# Editing a minibinder against histone H2A

The starting design was a 64-residue minibinder with three helices, modelled against histone H2A from Nephilidae. Every structure and binding effect described here is a computational prediction, not a measurement.

Target sequence: MPGKTKKKLSKYEKYLRHKNIAIDWVRNNLKEIIKGDVDHETALYMASVLDYAIAEVVEVSNEIANARHSPSGVIEVEDIKATLDLDLELHQLFETCMIIYEMWRYYDSM

Starting design: MSAVELLKELALSFLRFVVKVFSKRSDDPNESIRAAARGGKPPVEVLEELVEAASSSSFFRRRR

Here is the predicted structure of the unmutated complex.
């Protein structure tokens, strides 16, 4: 039982460390959101889910940056905004991000 | 704001959304998430469920 669970956790942990995902960052933020303790297993799992979502945003944004022939080759805020406008699933997934995105535009104009 | 800062905001907003979804399933979202992990549910299936939950909000069903 624990060996099987630990084995699955180790698989996720190895994957996330390869992807440079900060598991502790995820755990600390989840603690704040939940207002309670968050165990390592939960943080690992959520970091894996988060990575799938963010990696897709980064991948699409990079394609957009390349298509506009960015001199630096670096993803800009505009590439991320375009990604969320172009990809309906990413748009729907980041519904809370859309609220923050609108507030972001408001604060930028100040 | 830089692209990195925006990605951090997106990541944080995503975590908040996930907790909201799991909180509707259970009074203990930490236990609900742990149960999904122990059941071997692939992270991509969780992501698909979150997309479906976001779609039910109707703000994001507009055609482009």
């Amino acid at each position: 039982m624990p060996g099987k669970t630990k084995k699955k956790l180790s698989k996720y942990e190895k994957y996330l460390r390869h992807k440079n995902i900060a598991i502790d960052w995820v755990r600390n933020n989840l603690k704040e959101i939940i207002k309670g303790d968050v165990d390592h297993e939960t943080a690992l799992y959520m970091a894996s889910v988060l990575d799938y979502a963010i990696a897709e945003v980064v991948e699409v944004s990079n394609e957009i940056a390349n298509a506009r022939h960015s001199p630096s080759g670096v993803i800009e805020v505009e590439d991320i905004k375009a990604t969320l406008d172009l990809d309906l699933e990413l748009h729907q997934l980041f519904e809370t991000c859309m609220i923050i995105y609108e507030m972001w535009r408001y604060y930028d104009s100040m | 704001m830089s692209a990195v800062e925006l990605l951090k905001e997106l990541a944080l907003s995503f975590l908040r959304f996930v907790v909201k979804v799991f909180s509707k399933r259970s009074d203990d979202p930490n236990e609900s998430i742990r149960a999904a992990a122990r059941g071997g549910k692939p992270p991509v299936e969780v992501l698909e469920e979150l997309v479906e939950a976001a779609s039910s909000s109707s703000f994001f069903r507009r055609r482009r």

The binder's first helix laid L7, L10, A11, F14 and L15 against a largely hydrophobic surface that included target W25, L50, I54, V58 and F94. Its second helix met target Y45 and the acidic D39 and E41, while its third ran past target V49, Y52 and L93. Each mutant was built from, and compared with, the best design so far, called the parent sequence.

## L10F+P43L

Binder L10 touched target L84 and F94, and binder P43 rested against target Y12, S48, V49 and Y52. The predicted result for L10F+P43L was a loss of binding relative to the parent sequence. F10 reached target I54 and C97 but left L84, and L43 left Y12 and Y52. Neighbouring binder F14 also lost contacts, suggesting that added bulk disturbed the fit.

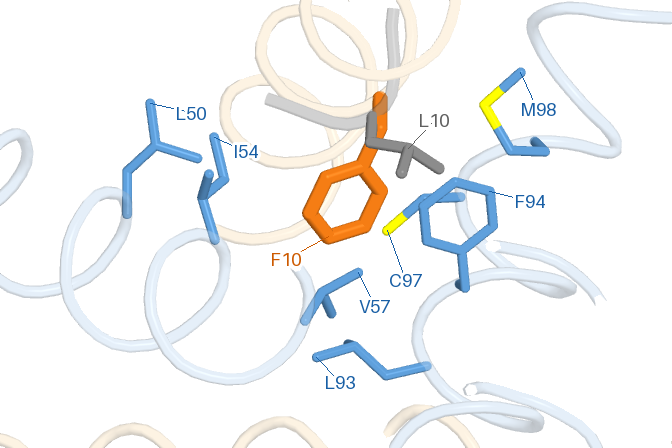
L10F near target I54, F94 and C97, with the old side chain gray, the new one orange and target residues blue. Only one of the repeated predictions is pictured each time, with dashes for its possible hydrogen bonds; the text goes by what most predictions agree on, which may be fewer bonds.

## P43A+F60Y

Binder P43 sat early in the third helix, and F60, in the tail, touched target Q92. With P43A+F60Y, the binder was predicted to hold the target less firmly. A43 kept only target V49 and Y52, and Y60 found no stable partner. Either reduction in packing could have contributed.

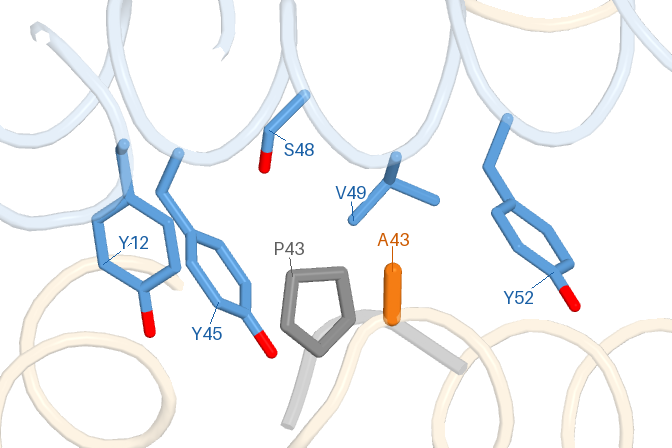
P43A beside target S48, V49 and Y52.

## F14Y+R61K

Binder F14 lay among target V49, L50, A53, L93 and F94, while R61 only grazed target Q92. These edits yielded a looser binder in the prediction. Y14 lost target A53, and K61 made no lasting contact. A hydroxyl is costly to bury without a hydrogen-bond partner, which may explain the loss.

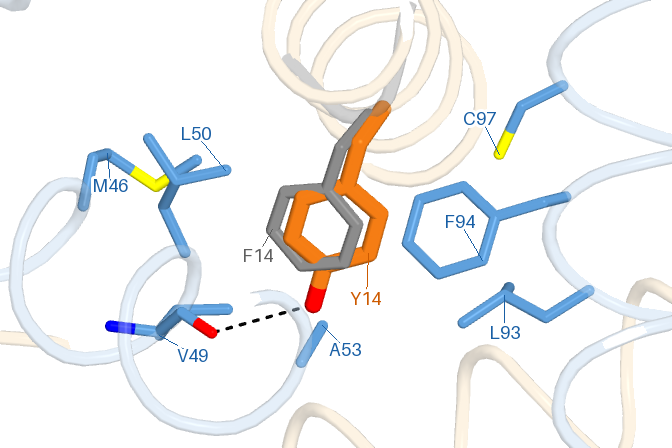
F14Y among target V49, L50, L93 and F94.

## L15F+A54V+F60A

Binder L15 contacted target W25, V26 and L30. Binder A54 brushed target Q92 and L93, and F60 touched Q92. This mutant was predicted to bind worse. It could not be placed reliably on the target, so crowding by F15 was only one possible cause.

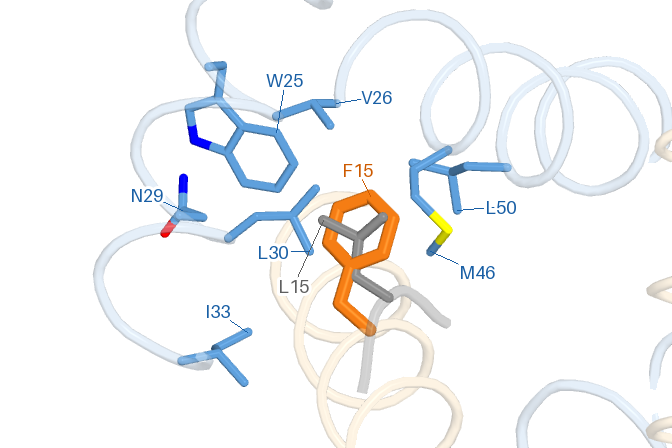
L15F with target W25, V26 and L30.

## L12I+F14L

Binder L12 touched target N29, and F14 occupied its hydrophobic pocket. The binder bearing L12I+F14L was expected to engage the target about as tightly as the parent sequence, which was retained. I12 met target W25, while L14 kept L50, L93 and F94. Apparently an aromatic ring was not essential at position 14.

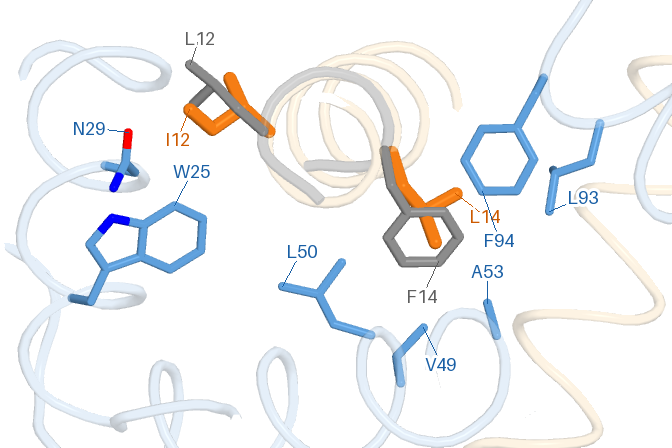
F14L and L12I near target W25, N29, L50 and F94.

## F17Y+P43S

Binder F17 skimmed target L93 and T96, and P43 nestled by target V49 and Y52. The computed result was a large loss of binding. No dependable pose emerged to explain it, although both edits added hydroxyls to nonpolar positions.

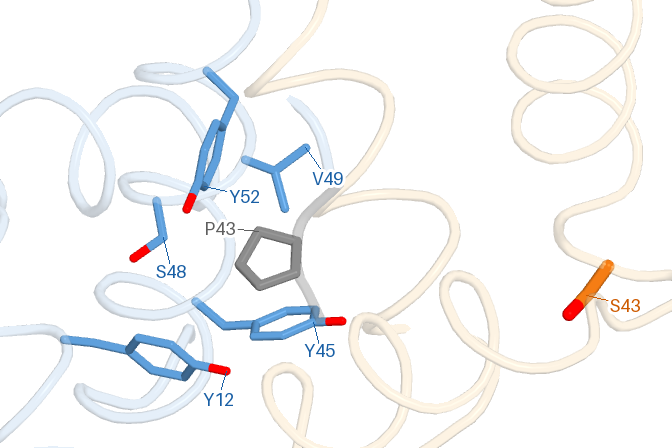
P43S laid onto the parent's pose, beside target S48, V49 and Y52.

## E9M+N30L

Binder E9, in the first helix, had no consistent target contact. Binder N30, in the second, hydrogen-bonded to target T42 and the backbone of D37. With E9M+N30L, the modelled binder held the target more firmly, and it became the parent sequence. M9 packed against target Y101, and L30 against target I34 and V38. New hydrophobic packing seemingly outweighed the loss of those hydrogen bonds and of the salt bridge from binder R38 to target E41.

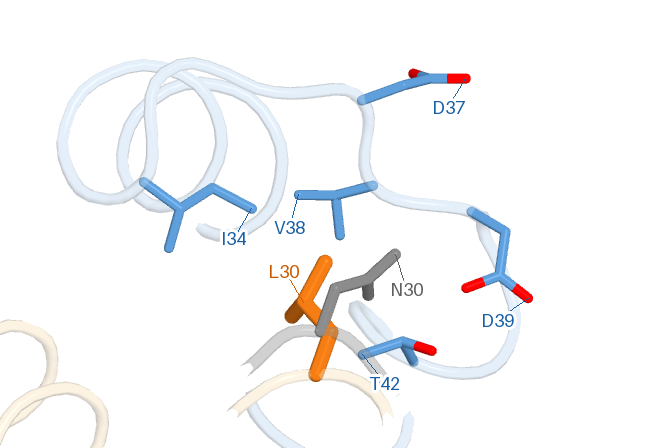
N30L near target I34, D37, V38 and T42.

## A11M+S13V+L15P

In the first helix, A11 touched target W25 and L50, S13 touched target C97, and L15 touched target W25, V26 and L30. Together the edits yielded a much looser predicted binder, with no trustworthy pose. Proline may have broken the helix, or methionine may have overfilled the space that alanine occupied.

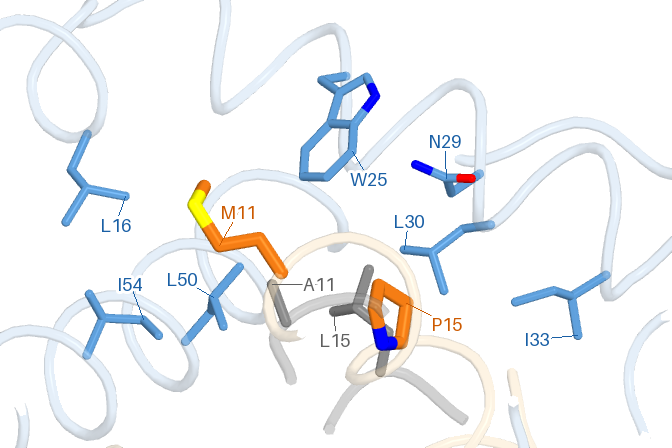
A11M and L15P near target W25, L30 and L50.

## F14Y+P43L

In the new parent sequence, F14 contacted target V49, L50, L93 and F94, and P43 contacted target Y45, S48, V49 and Y52. This mutant bound far worse, according to the prediction. Y14 kept its neighbours and added target A53, but L43 lost Y45 and S48. Each edit had already appeared in a weaker mutant, though neither was tested alone.

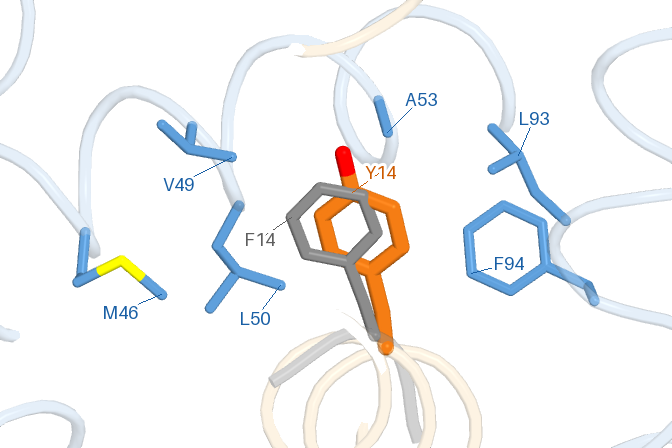
F14Y surrounded by target V49, A53, L93 and F94.

## M9L+A11V+A54H

Binder M9 leaned on target Y101, A11 on target W25 and L50, and A54 on target Q92. The mutant was predicted to engage the target far less tightly than the parent sequence. L9 traded target Y101 for C97 and I100, V11 kept the same partners, and H54 added a hydrogen bond to target E95. The contacts did not clearly explain so large a loss, though branched valine may have fitted poorly at position 11.

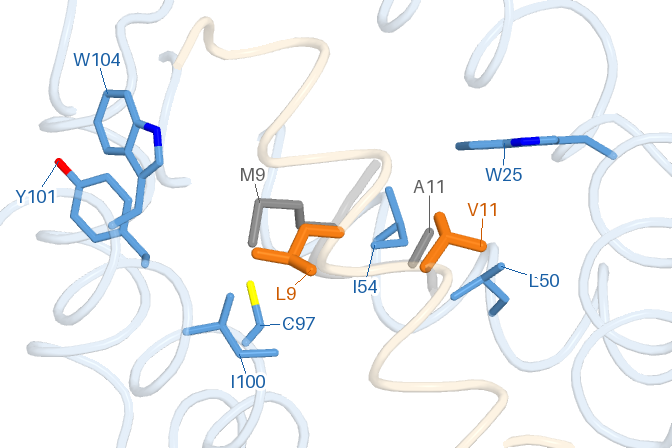
M9L and A11V near target W25, L50, I100 and Y101.

## A36P+V44R

Binder A36, in the second helix, touched target Y45, and V44, in the third, touched target Y52. The predicted result was a loss relative to the parent sequence. P36 still met Y45, but R44 had no settled contact. Lost packing or a proline-strained helix could have been responsible.

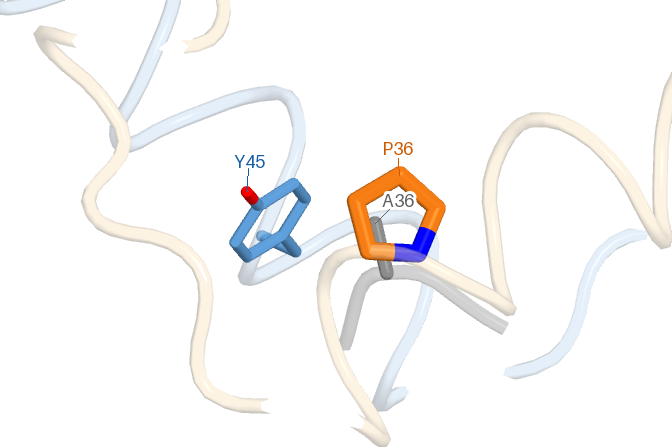
A36P against target Y45.

## L30V+K41E+V51S

Binder L30 contacted target I34 and V38, the backbone of loop residue K41 hydrogen-bonded to target Y45, and V51 touched target E89 and L93. With these edits, the binder was expected to hold the target less firmly. E41 on the binder preserved the backbone bond, but V30 lost target V38 and S51 only skimmed the surface. The shorter side chains probably packed less well.

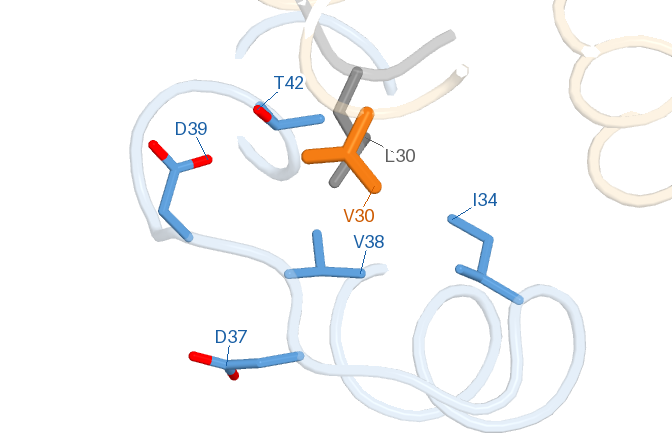
L30V near target I34 and V38.

## S13H+L50V

Binder S13 touched target C97, while binder L50, in the third helix, made only glancing contact with target V49 and L93. The pair yielded a tighter predicted binder and was carried forward. H13 hydrogen-bonded to the backbone of target L93 and packed against F94 and C97, whereas V50 stayed peripheral. Histidine's combination of ring and polar nitrogens was the likelier cause, although it was not tested separately.

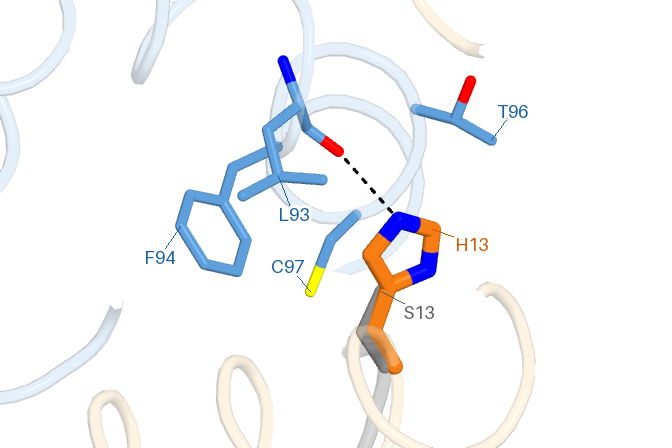
S13H beside target L93, F94 and C97.

## V18A+L30N+R34T

Binder V18 contacted target M46, L30 now contacted target I34 and T42, and R34 formed a salt bridge with target D39. This mutant was computed to bind worse. A18 hardly reached M46, N30 kept only I34, and T34 exchanged the salt bridge for a hydrogen bond to T42. Thinner packing and the missing charge pair were both plausible causes.

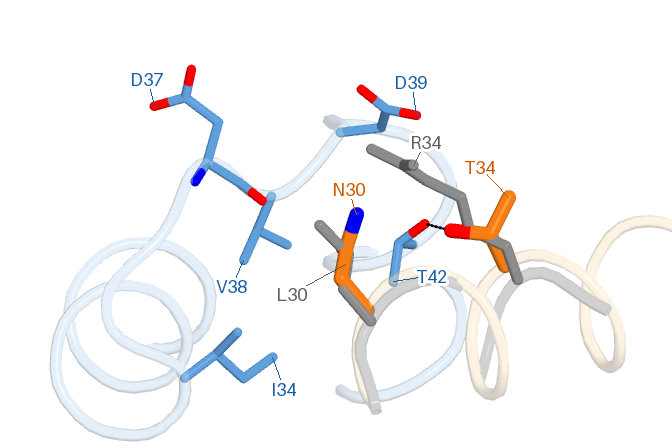
L30N and R34T near target I34, D39 and T42.

## L12K+V51R

Binder L12 lay against target W25 and N29, and V51 against target E89. In the model, this mutant engaged the target about as tightly as the parent sequence, which stayed in place. K12 kept both contacts, and R51 formed salt bridges with target E56, D87 and E89. The cost of stripping water from charged groups may have offset their attraction.

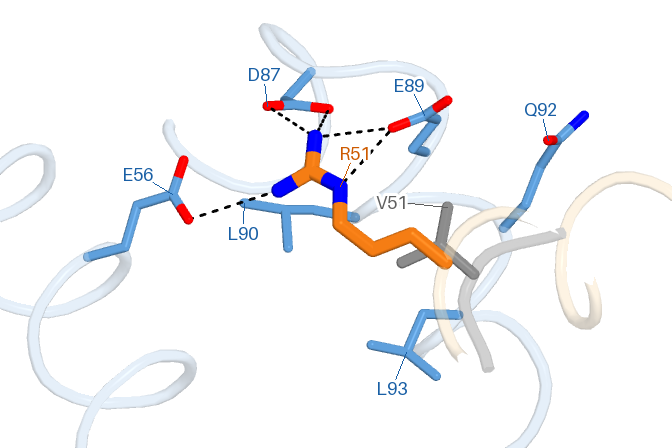
V51R with target E56, D87 and E89.

## L10R+A37L+F60A

Binder L10 packed against target L84, F94 and C97, A37 against target Y45, and F60 now against target L88. The predicted result was a loss of binding. The pose shifted, with R10 leaving L84 and forming a salt bridge with target E95. L37 added target E41, and A60 lost steady contact. Placing a charge in a hydrophobic site may have driven the rearrangement.

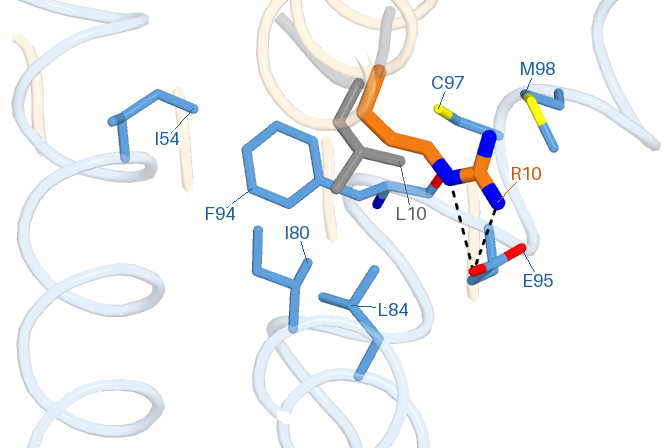
L10R near target L84, F94, E95 and M98.

## L10V+P42G+S58A

Binder L10 sat by target L84, F94 and C97. In the loops, P42 grazed target Y45 and S58 touched target Q92. With these edits, the binder was predicted to hold the target much less firmly. V10 retained only F94, G42 remained marginal, and the backbone of A58 hydrogen-bonded to target E89. Valine probably underfilled the pocket, and glycine may have loosened the loop.

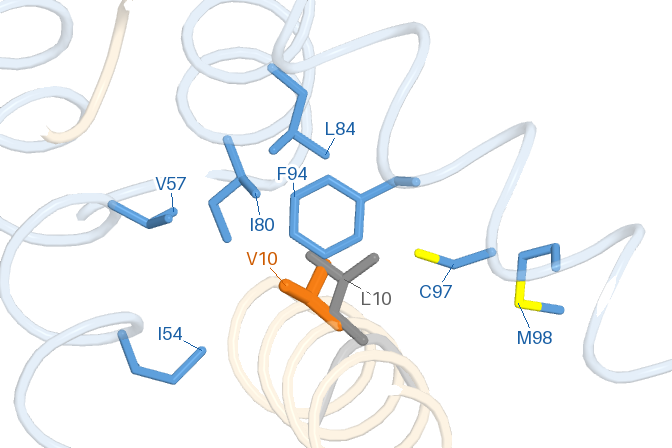
L10V near target L84, F94 and C97.

## L30Y+S55K+F60V

Binder L30 contacted target I34 and T42, S55 brushed target Q92, and F60 touched target L88. These edits yielded a tighter binder in the prediction, which became the parent sequence. Y30 packed against target I34, V38 and T42 and hydrogen-bonded to both the backbone and side chain of D39. K55 formed a salt bridge with target E89, and V60 met target H91. Tyrosine seemed suited to a site offering both nonpolar surface and polar partners, though any of the edits could have contributed.

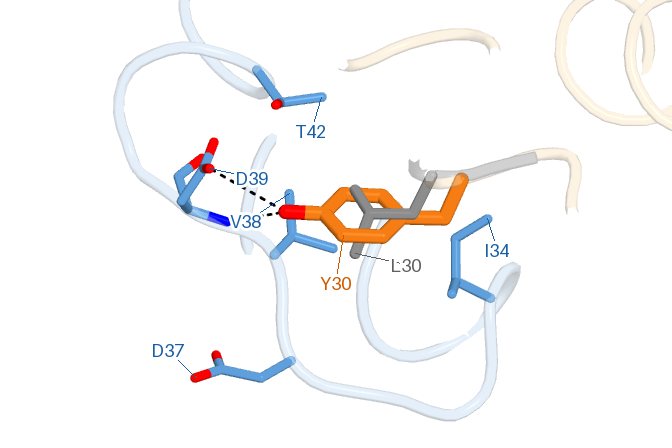
L30Y among target I34, V38, D39 and T42.

## A36G+V44P+S58D

Binder A36 touched target Y45, V44 touched target Y52, and S58 contacted target Q92 and hydrogen-bonded to E95. This mutant was predicted to bind far worse. G36 nearly lost Y45, P44 kept Y52, and D58 lost its contacts, as did the backbone of binder F59 with target E95. Repulsion between aspartate and E95 was a likely factor, and glycine may have weakened the second helix.

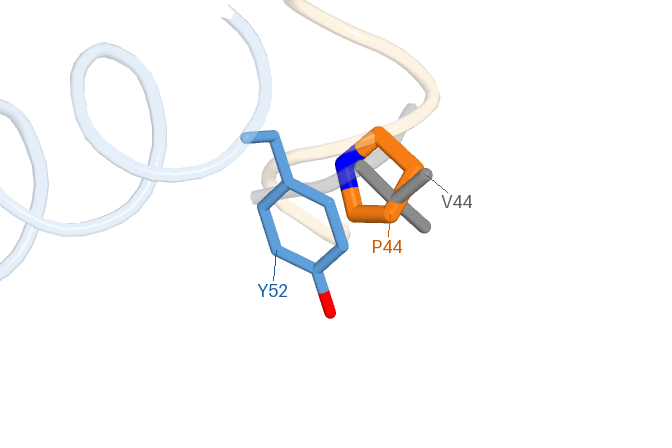
V44P against target Y52.

## What this target wants

The best design carried E9M+S13H+N30Y+L50V+S55K+F60V relative to the start. It was predicted to bind far better than the starting design, with a confidently modelled interface.

Final design: MSAVELLKMLALHFLRFVVKVFSKRSDDPYESIRAAARGGKPPVEVLEEVVEAAKSSSFVRRRR

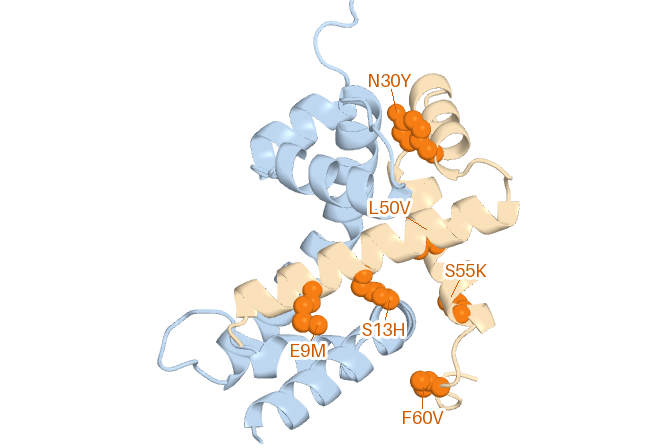
The final complex, with the target pale blue, the binder pale orange and side chains that differ from the start as orange spheres.

The predictions favored a hydrophobic first helix, with leucine at binder positions 10 and 15, alanine at 11, and phenylalanine or leucine at 14. They also favored keeping P43 against target V49 and Y52, and A36 and V44 against target Y45 and Y52.

Predicted gains came with added contacts around that core: methionine at 9 for target Y101, histidine at 13 for the backbone of target L93, and tyrosine at 30 for target I34, V38 and D39. Lysine at 55 suited target E89, although extra salt bridges from position 51 came with no net gain.

The predictions argued against resizing or charging L10, a hydroxyl at 14, replacing P43, proline or glycine within the first two helices, and an acidic residue facing target E95. Because every mutant combined edits, these preferences remain inferences.